Side-chain replacements in a minibinder modelled against a Ruminococcus leucine-rich repeat protein

The surface covered by the binder consisted of a helix and neighbouring loops of a leucine-rich repeat domain-containing protein from Ruminococcus, with exposed nonpolar side chains bordered by charged ones. All structures and outcomes were computed rather than measured, so every effect on binding is a prediction.

The target sequence was: MEVTDMEKTFTFDMASKAYADYILNSKDRYAPLIVEIPEGIEDIEPLAFDMMPLTSVKFPSTMTEISNGAFGESTLKKVEIPGNIKKICGSAFSEIFGMEELILHEGVEEIGSQAFFMCHNLETPIVIPKSVKKIGTDAFWGLYGSPVLKFEGDPNDVEFESEENREEYLSEGDD

The starting minibinder, of 70 residues, was: MEEELRLAREAVDAIAEEVAERAGHPHADMMRDKVTDMRRFIDKAEKHGHPGFLDIVAIAYVALEDLIRE

Folding the sequences together gives this model.
Amino acid sequence: MEVTDMEKTFTFDMASKAYADYILNSKDRYAPLIVEIPEGIEDIEPLAFDMMPLTSVKFPSTMTEISNGAFGESTLKKVEIPGNIKKICGSAFSEIFGMEELILHEGVEEIGSQAFFMCHNLETPIVIPKSVKKIGTDAFWGLYGSPVLKFEGDPNDVEFESEENREEYLSEGDD
Amino acid sequence: MEEELRLAREAVDAIAEEVAERAGHPHADMMRDKVTDMRRFIDKAEKHGHPGFLDIVAIAYVALEDLIRE
């Protein structure tokens, strides 16, 4: 789906229209649904791609945050967050059961509450760049096995919304 | 939006019965997937108070009717 020249927000309606085109024109349940969010888009409405059968998504350099629930219950296997994305809002990638790989680039500052909640198959260690200053409650809850985080910076410089989560992440041993 | 949710569920239940009658159809698996997806979208509309999910249900319903005709 293309965004008009002056649009700065990728809306729920835009995402649902892309999905509508996909389901009305595809009789192959495994057909890819690839989303490239156009350069110039600065934000995505909450829930816009919730439940979408996404094969991949690419974020433009103009976005600074991924809004609440934007990709919940999608089918992404790999999520790569460029450093221009400063904030991953709450539940943005929750319940992506098949997600295997998460790459967080330097520049990301905040990982919201439940941002990667119940991403069961997510491979560890999850590398936390130095730029991350805040990790929300249960951001990595529900991974197969214990959530192993590898901090590139000093984890004492990170604000954890949940002390229980902090204790769990920092007890993982010395990697 | 309570009435809209109820009507959507009734519509999906009715087409689900049509799908069940077509277990031998070449696209039977896709039909069942679309029914499951529509129910989940209705649940999302209710959970978030977001009627946009019901618009998705309506589109998916049309796609399912087309698939039944094939």

From binder helix 3, Phe53, Ile56 and Ile59 covered a largely nonpolar strip that included target Phe12, Tyr19, Ile23 and Leu47. On helix 2, Phe41 lay against target Tyr19 and Met51, while Arg40 and Lys44 met the acidic patch of target Asp50 and Glu73. Binder Asp33 and Glu70 paired with target Arg29 and Lys27, respectively. Each step was compared with the best design so far, called the reference. Replacements came in threes, so explanations involving any one of them are inferences.

In step 1, D29Q, K34L and D66Q conferred improved predicted binding relative to the starting design. Binder Lys34 had only grazed target Ile23, whereas Leu34 settled against it, plausibly a better match for that aliphatic side chain. The new glutamines made only marginal contact. Binder Val62 gained target Leu24, and Ile59 moved from target Ile23 to Tyr19. This variant became the reference.

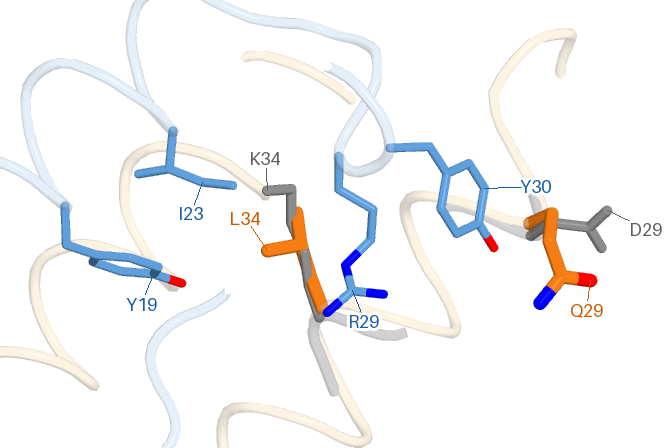
Binder K34L and D29Q near target Tyr19, Ile23, Arg29 and Tyr30, with old side chains in gray, new ones in orange and target residues in blue. Only one of the repeated predictions is pictured each time, with dashes for its possible hydrogen bonds; the text counts only contacts that most of the models share.

In step 2, D37E, F41I and A60P were expected to weaken binding greatly. Binder Glu37 hydrogen-bonded to target Tyr19, giving up the salt bridge that Asp37 had made with Arg29. Ile41 lacked the phenylalanine's contacts with target Met51 and Met52, and binder Arg40 lost target Glu73. Proline may also have strained helix 3. The reference was kept.

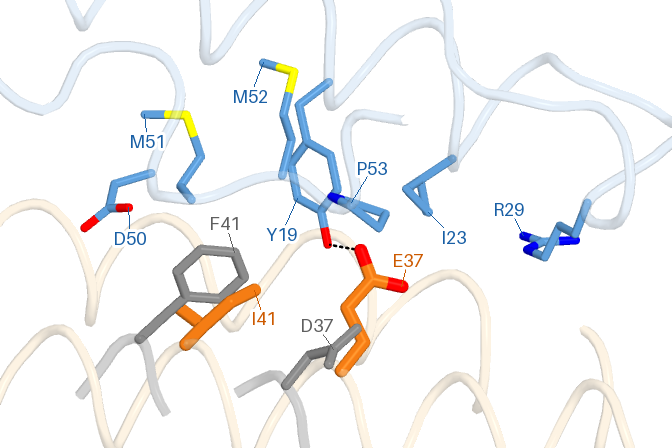
Binder F41I and D37E beside target Tyr19, Arg29, Met51 and Met52.

Introducing H27D, F41L and F53Y in step 3 lowered predicted binding. Binder Leu41 kept target Met51 but not Met52, and Tyr53 gained a hydrogen bond to target Asp50 while losing Leu47. Binder position 27 had no lasting contact in either form. The new polar bond may not have repaid the lost nonpolar packing, and the variant was discarded.

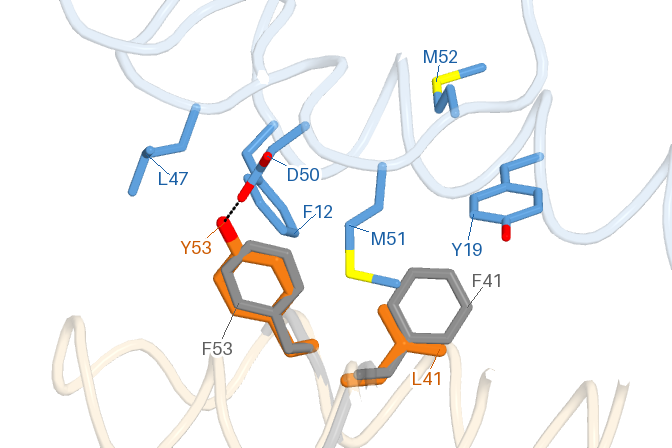
Binder F53Y and F41L with target Phe12, Leu47, Asp50, Met51 and Met52.

The M30D, L34F and A60F variant of step 4 was predicted to bind less tightly than the reference. Both new rings found target Ile23, but binder Asp30 lost the methionine's packing against target Lys27 and Asp28. Binder Phe41, Ile59 and Val62 also parted from target Met52, Tyr19 and Leu24, respectively, suggesting that added bulk disturbed the wider fit. None of the replacements was retained.

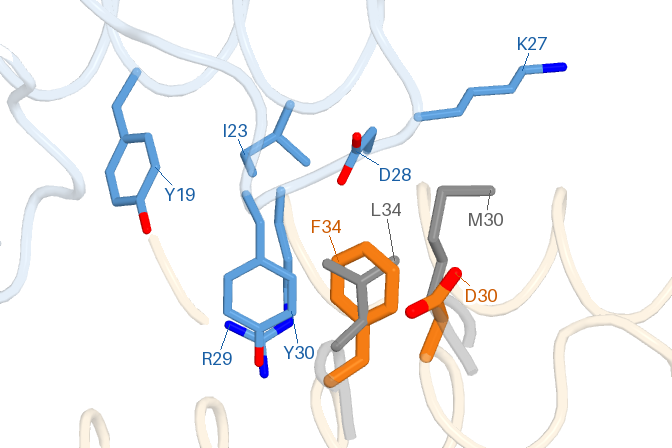
Binder M30D and L34F near target Ile23, Lys27, Asp28 and Arg29.

In step 5, the computed effect of Q29E, H48Y and Q66D on binding was roughly neutral. Binder Glu29 formed a salt bridge with target Arg29, Tyr48 rested on target Leu47 as histidine had, and position 66 stayed peripheral. The added ion pair may have been worth little because binder Asp37 already engaged that arginine. The reference stood.

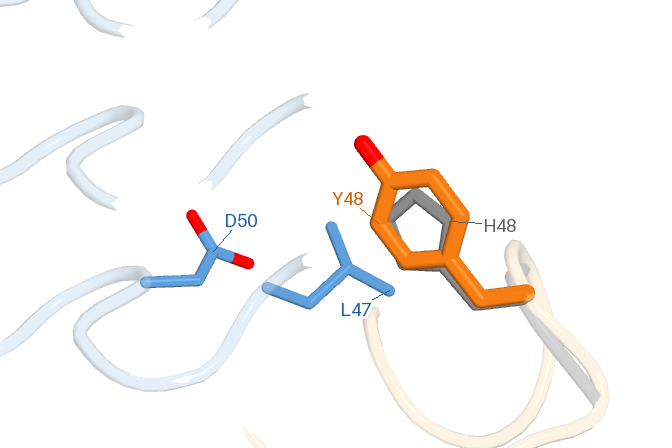
Binder H48Y beside target Leu47 and Asp50.

With L34V, R40K and H48M present in step 6, the binder's modelled hold loosened greatly. The new side chains still met target Ile23, Met51 and Leu47, respectively, but Lys40 lacked the arginine's salt bridge to target Glu73, perhaps because lysine has less reach and fewer hydrogen-bond donors. Binder Ile59 and Val62 also lost target Tyr19 and Leu24. The variant was set aside.

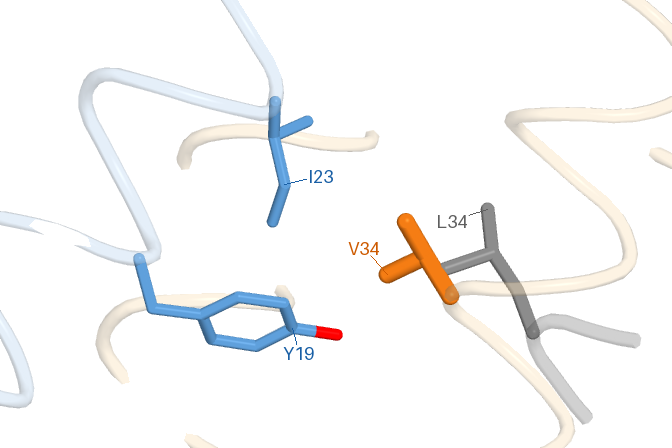
Binder L34V next to target Tyr19 and Ile23.

Judged against the reference, R40K, F41W and H50Y in step 7 conferred much diminished predicted binding. The binder could no longer be placed reliably, so its new contacts were unknown. The replaced residues had engaged target Glu73, Met51, Met52 and Phe12, and tryptophan may have been too large for the space beside the methionines. Nothing was carried forward.

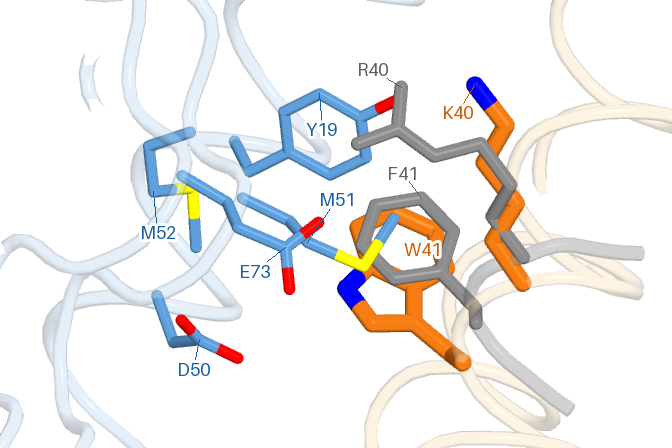
Binder F41W and R40K with target Tyr19, Met51, Met52 and Glu73.

In step 8, D33S, G52E and A63G were expected to weaken binding severely. Again, no dependable arrangement of the complex emerged. In the reference, which was kept, binder Asp33 hydrogen-bonded to target Tyr30, Gly52 skimmed target Phe12, and Ala63 lay against target Ile23. Glutamate may have crowded the aromatic ring with a charge, while glycine removed a packing methyl group and tends to destabilize helices.

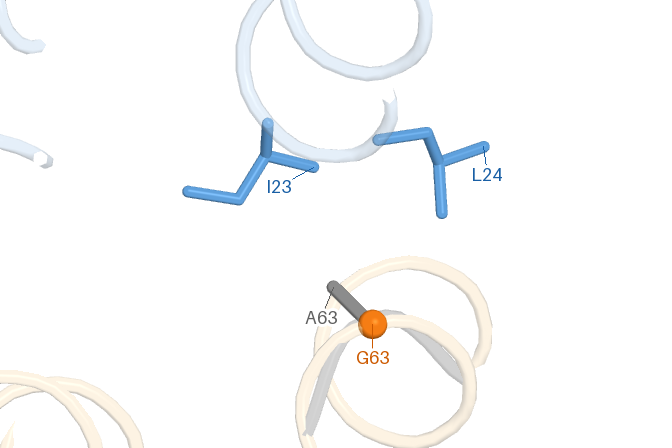
Binder A63G near target Ile23 and Leu24, with the variant laid onto the reference pose.

Introducing D37A, I59L and L67A in step 9 sharply lowered predicted binding and left the binder's position uncertain. Alanine could not reproduce the salt bridge from binder Asp37 to target Arg29, and leucine may have fitted target Tyr19 and Ala20 less well than Ile59 had. Binder Leu67 had made no persistent contact with the target. The variant was dropped.

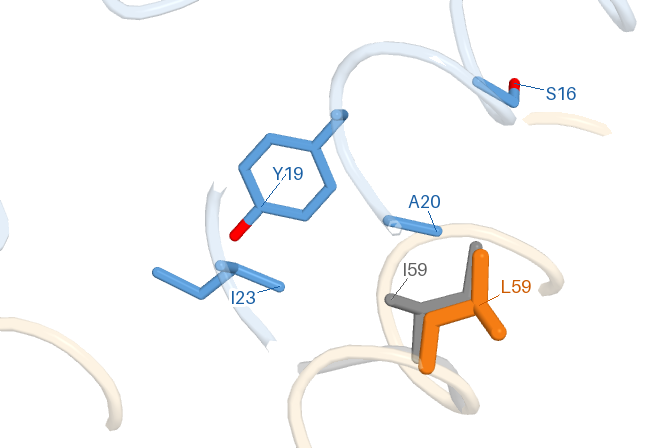
Binder I59L near target Ser16, Tyr19, Ala20 and Ile23, with the variant superposed on the reference pose.

The F41G, F53K and I59R variant of step 10 was predicted to bind far less tightly. The binder shifted, with Lys53 pairing with target Asp50 and Glu73 and Arg59 reaching the target backbone at Ala48 and Asp50. Gly41, however, scarcely met target Met51, and binder Lys44 lost Asp50 and Met51. The new polar bonds apparently could not substitute for aromatic packing, and the reference remained.

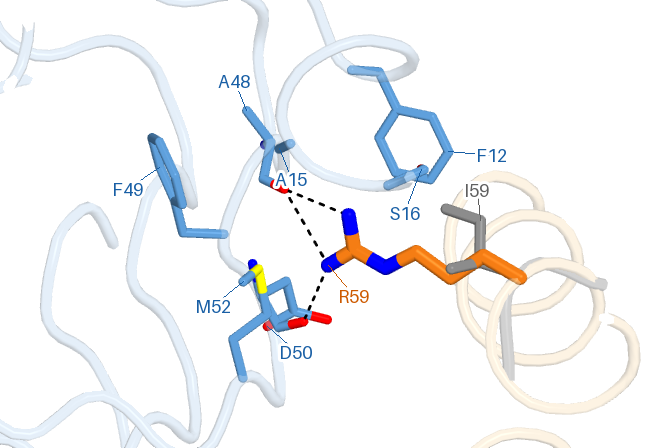
Binder I59R among target Phe12, Ser16, Ala48, Asp50 and Met52, with the old binder laid onto the new pose.

In step 11, the computed effect of D33Y, K44Y and F53R was strongly detrimental. Binder Tyr33 lost the hydrogen bond to target Tyr30, and Tyr44 could not keep the lysine's salt bridges to target Asp50 and Glu73. Arg53 bonded to the target backbone in a displaced pose, in which binder Arg40 and Phe41 left target Met51. Losing this cluster probably outweighed the gains, and the variant was rejected.

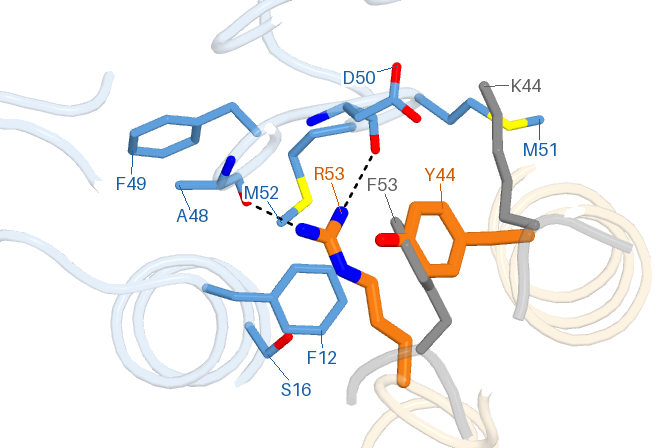
Binder F53R and K44Y with target Phe12, Ala48, Asp50, Met51 and Met52.

With A23P, M31I and H48Y present in step 12, the predicted hold on the target loosened. Binder Tyr48 preserved the contact with target Leu47, and positions 23 and 31 made no sustained contact before or after. Binder Ile56 gained target Ser16 while Ile59 lost target Tyr19. These contacts did not clearly explain the result, and the reference was unchanged.

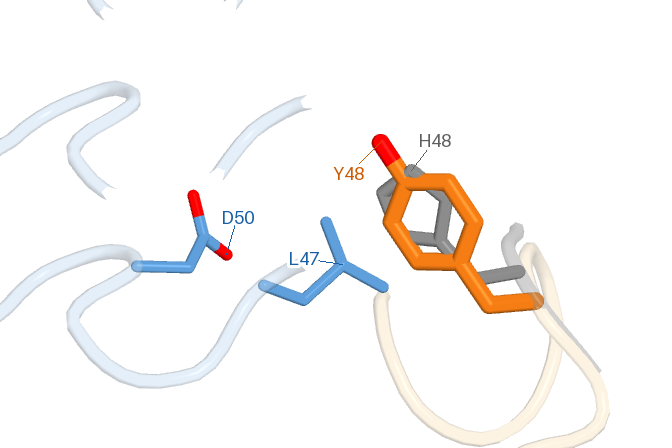
Binder H48Y alongside target Leu47 and Asp50.

Compared with the reference, D33I, R40A and E70K in step 13 conferred greatly diminished binding in the model. They removed, respectively, the hydrogen bond to target Tyr30 and the salt bridges to target Glu73 and Lys27. Binder Ala40 still touched target Met51, which pointed to the lost polar interactions as a likely cause. The replacements were not kept.

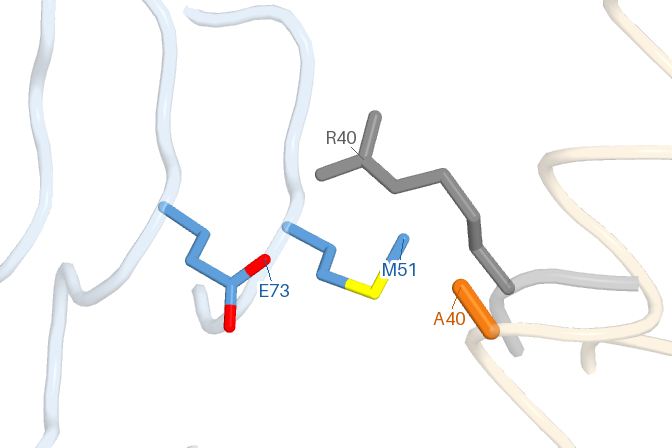
Binder R40A near target Met51 and Glu73.

In step 14, Q29F, D33P and H50N were expected to weaken binding greatly. Binder Phe29 and Pro33 both leaned on target Arg29, but proline forfeited the hydrogen bond to Tyr30 and may have distorted helix 2. Binder Asn50 only brushed target Phe12, where the histidine ring had packed. The reference was retained.

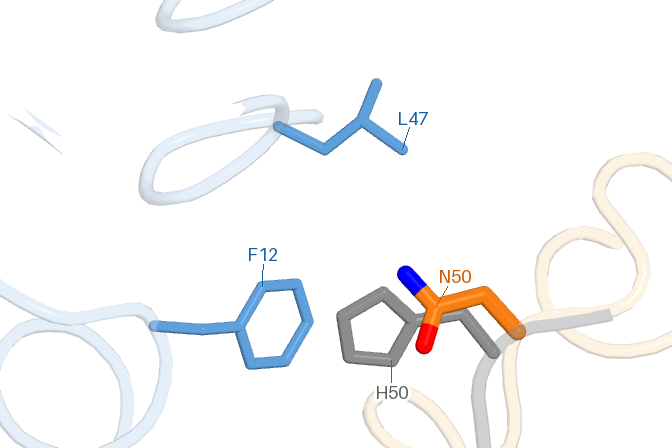
Binder H50N beside target Phe12 and Leu47.

Introducing F41Y, I56N and Q66D in step 15 raised predicted binding. Binder Tyr41 kept target Met51 and exchanged Met52 for Tyr19. Asn56 gave up the isoleucine's contact with target Phe12 but stayed against Tyr19 and hydrogen-bonded to Ser16, which binder Ile59 now also touched. Asp66, restored from the start, had no stable partner. The ring's new packing, the pairing of an amide with the serine hydroxyl, or both may have accounted for the gain. This variant became the reference.

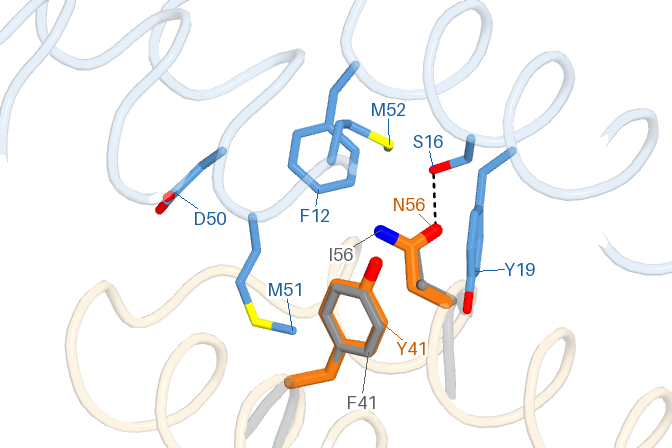
Binder I56N and F41Y with target Phe12, Ser16, Tyr19, Met51 and Met52.

The K44H, H48M and N56H variant of step 16 was predicted to bind less tightly than the new reference. Binder His56 kept the hydrogen bond to target Ser16, and Met48 still met target Leu47. His44, probably mostly uncharged, offered a hydrogen bond to target Asp50 in place of salt bridges to Asp50 and Glu73. A new pairing of binder Lys47 with Glu73 apparently did not compensate, and the variant was discarded.

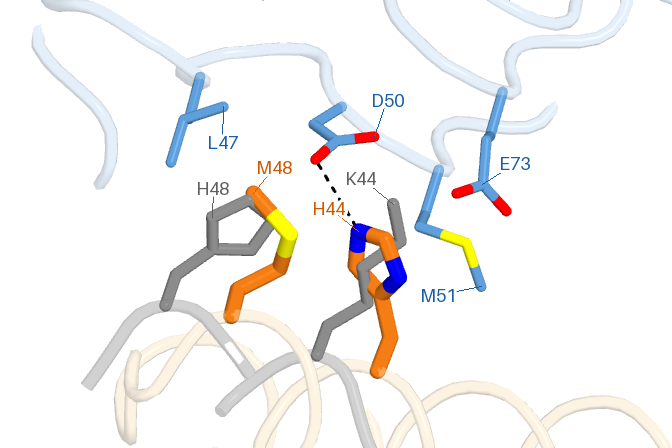
Binder K44H and H48M near target Leu47, Asp50, Met51 and Glu73.

The best design overall came from step 15. It differed from the start by D29Q, K34L, F41Y and I56N, had a confidently modelled interface, and was predicted to bind far better than the starting binder.

Its sequence was: MEEELRLAREAVDAIAEEVAERAGHPHAQMMRDLVTDMRRYIDKAEKHGHPGFLDNVAIAYVALEDLIRE

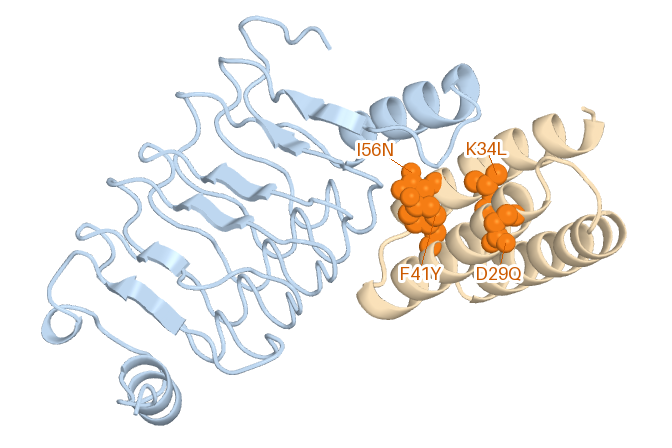
The final complex, with the target in pale blue, the binder in pale orange and side chains that differ from the start as orange spheres.

The predictions favored a largely nonpolar centre on the binder: leucine at 34 and alanine at 63 against target Ile23, tyrosine or phenylalanine at 41 against target Met51, and isoleucine at 59 along the target helix. Binder His50 and Phe53 covered target Phe12, and asparagine at 56 supplied a partner for target Ser16. Around this centre they favored complementary charges, with binder Arg40 and Lys44 facing the target's Asp50 and Glu73 patch, and binder Asp33, Asp37 and Glu70 facing the target loop bearing Lys27, Arg29 and Tyr30. Binder positions 29, 48 and 66 appeared more tolerant. Although no replacement was tested alone, the predictions argued against disturbing those charged partners, even with a like-charged substitute, against swapping the central aromatics for small or charged residues, and against placing proline within the contacting helices.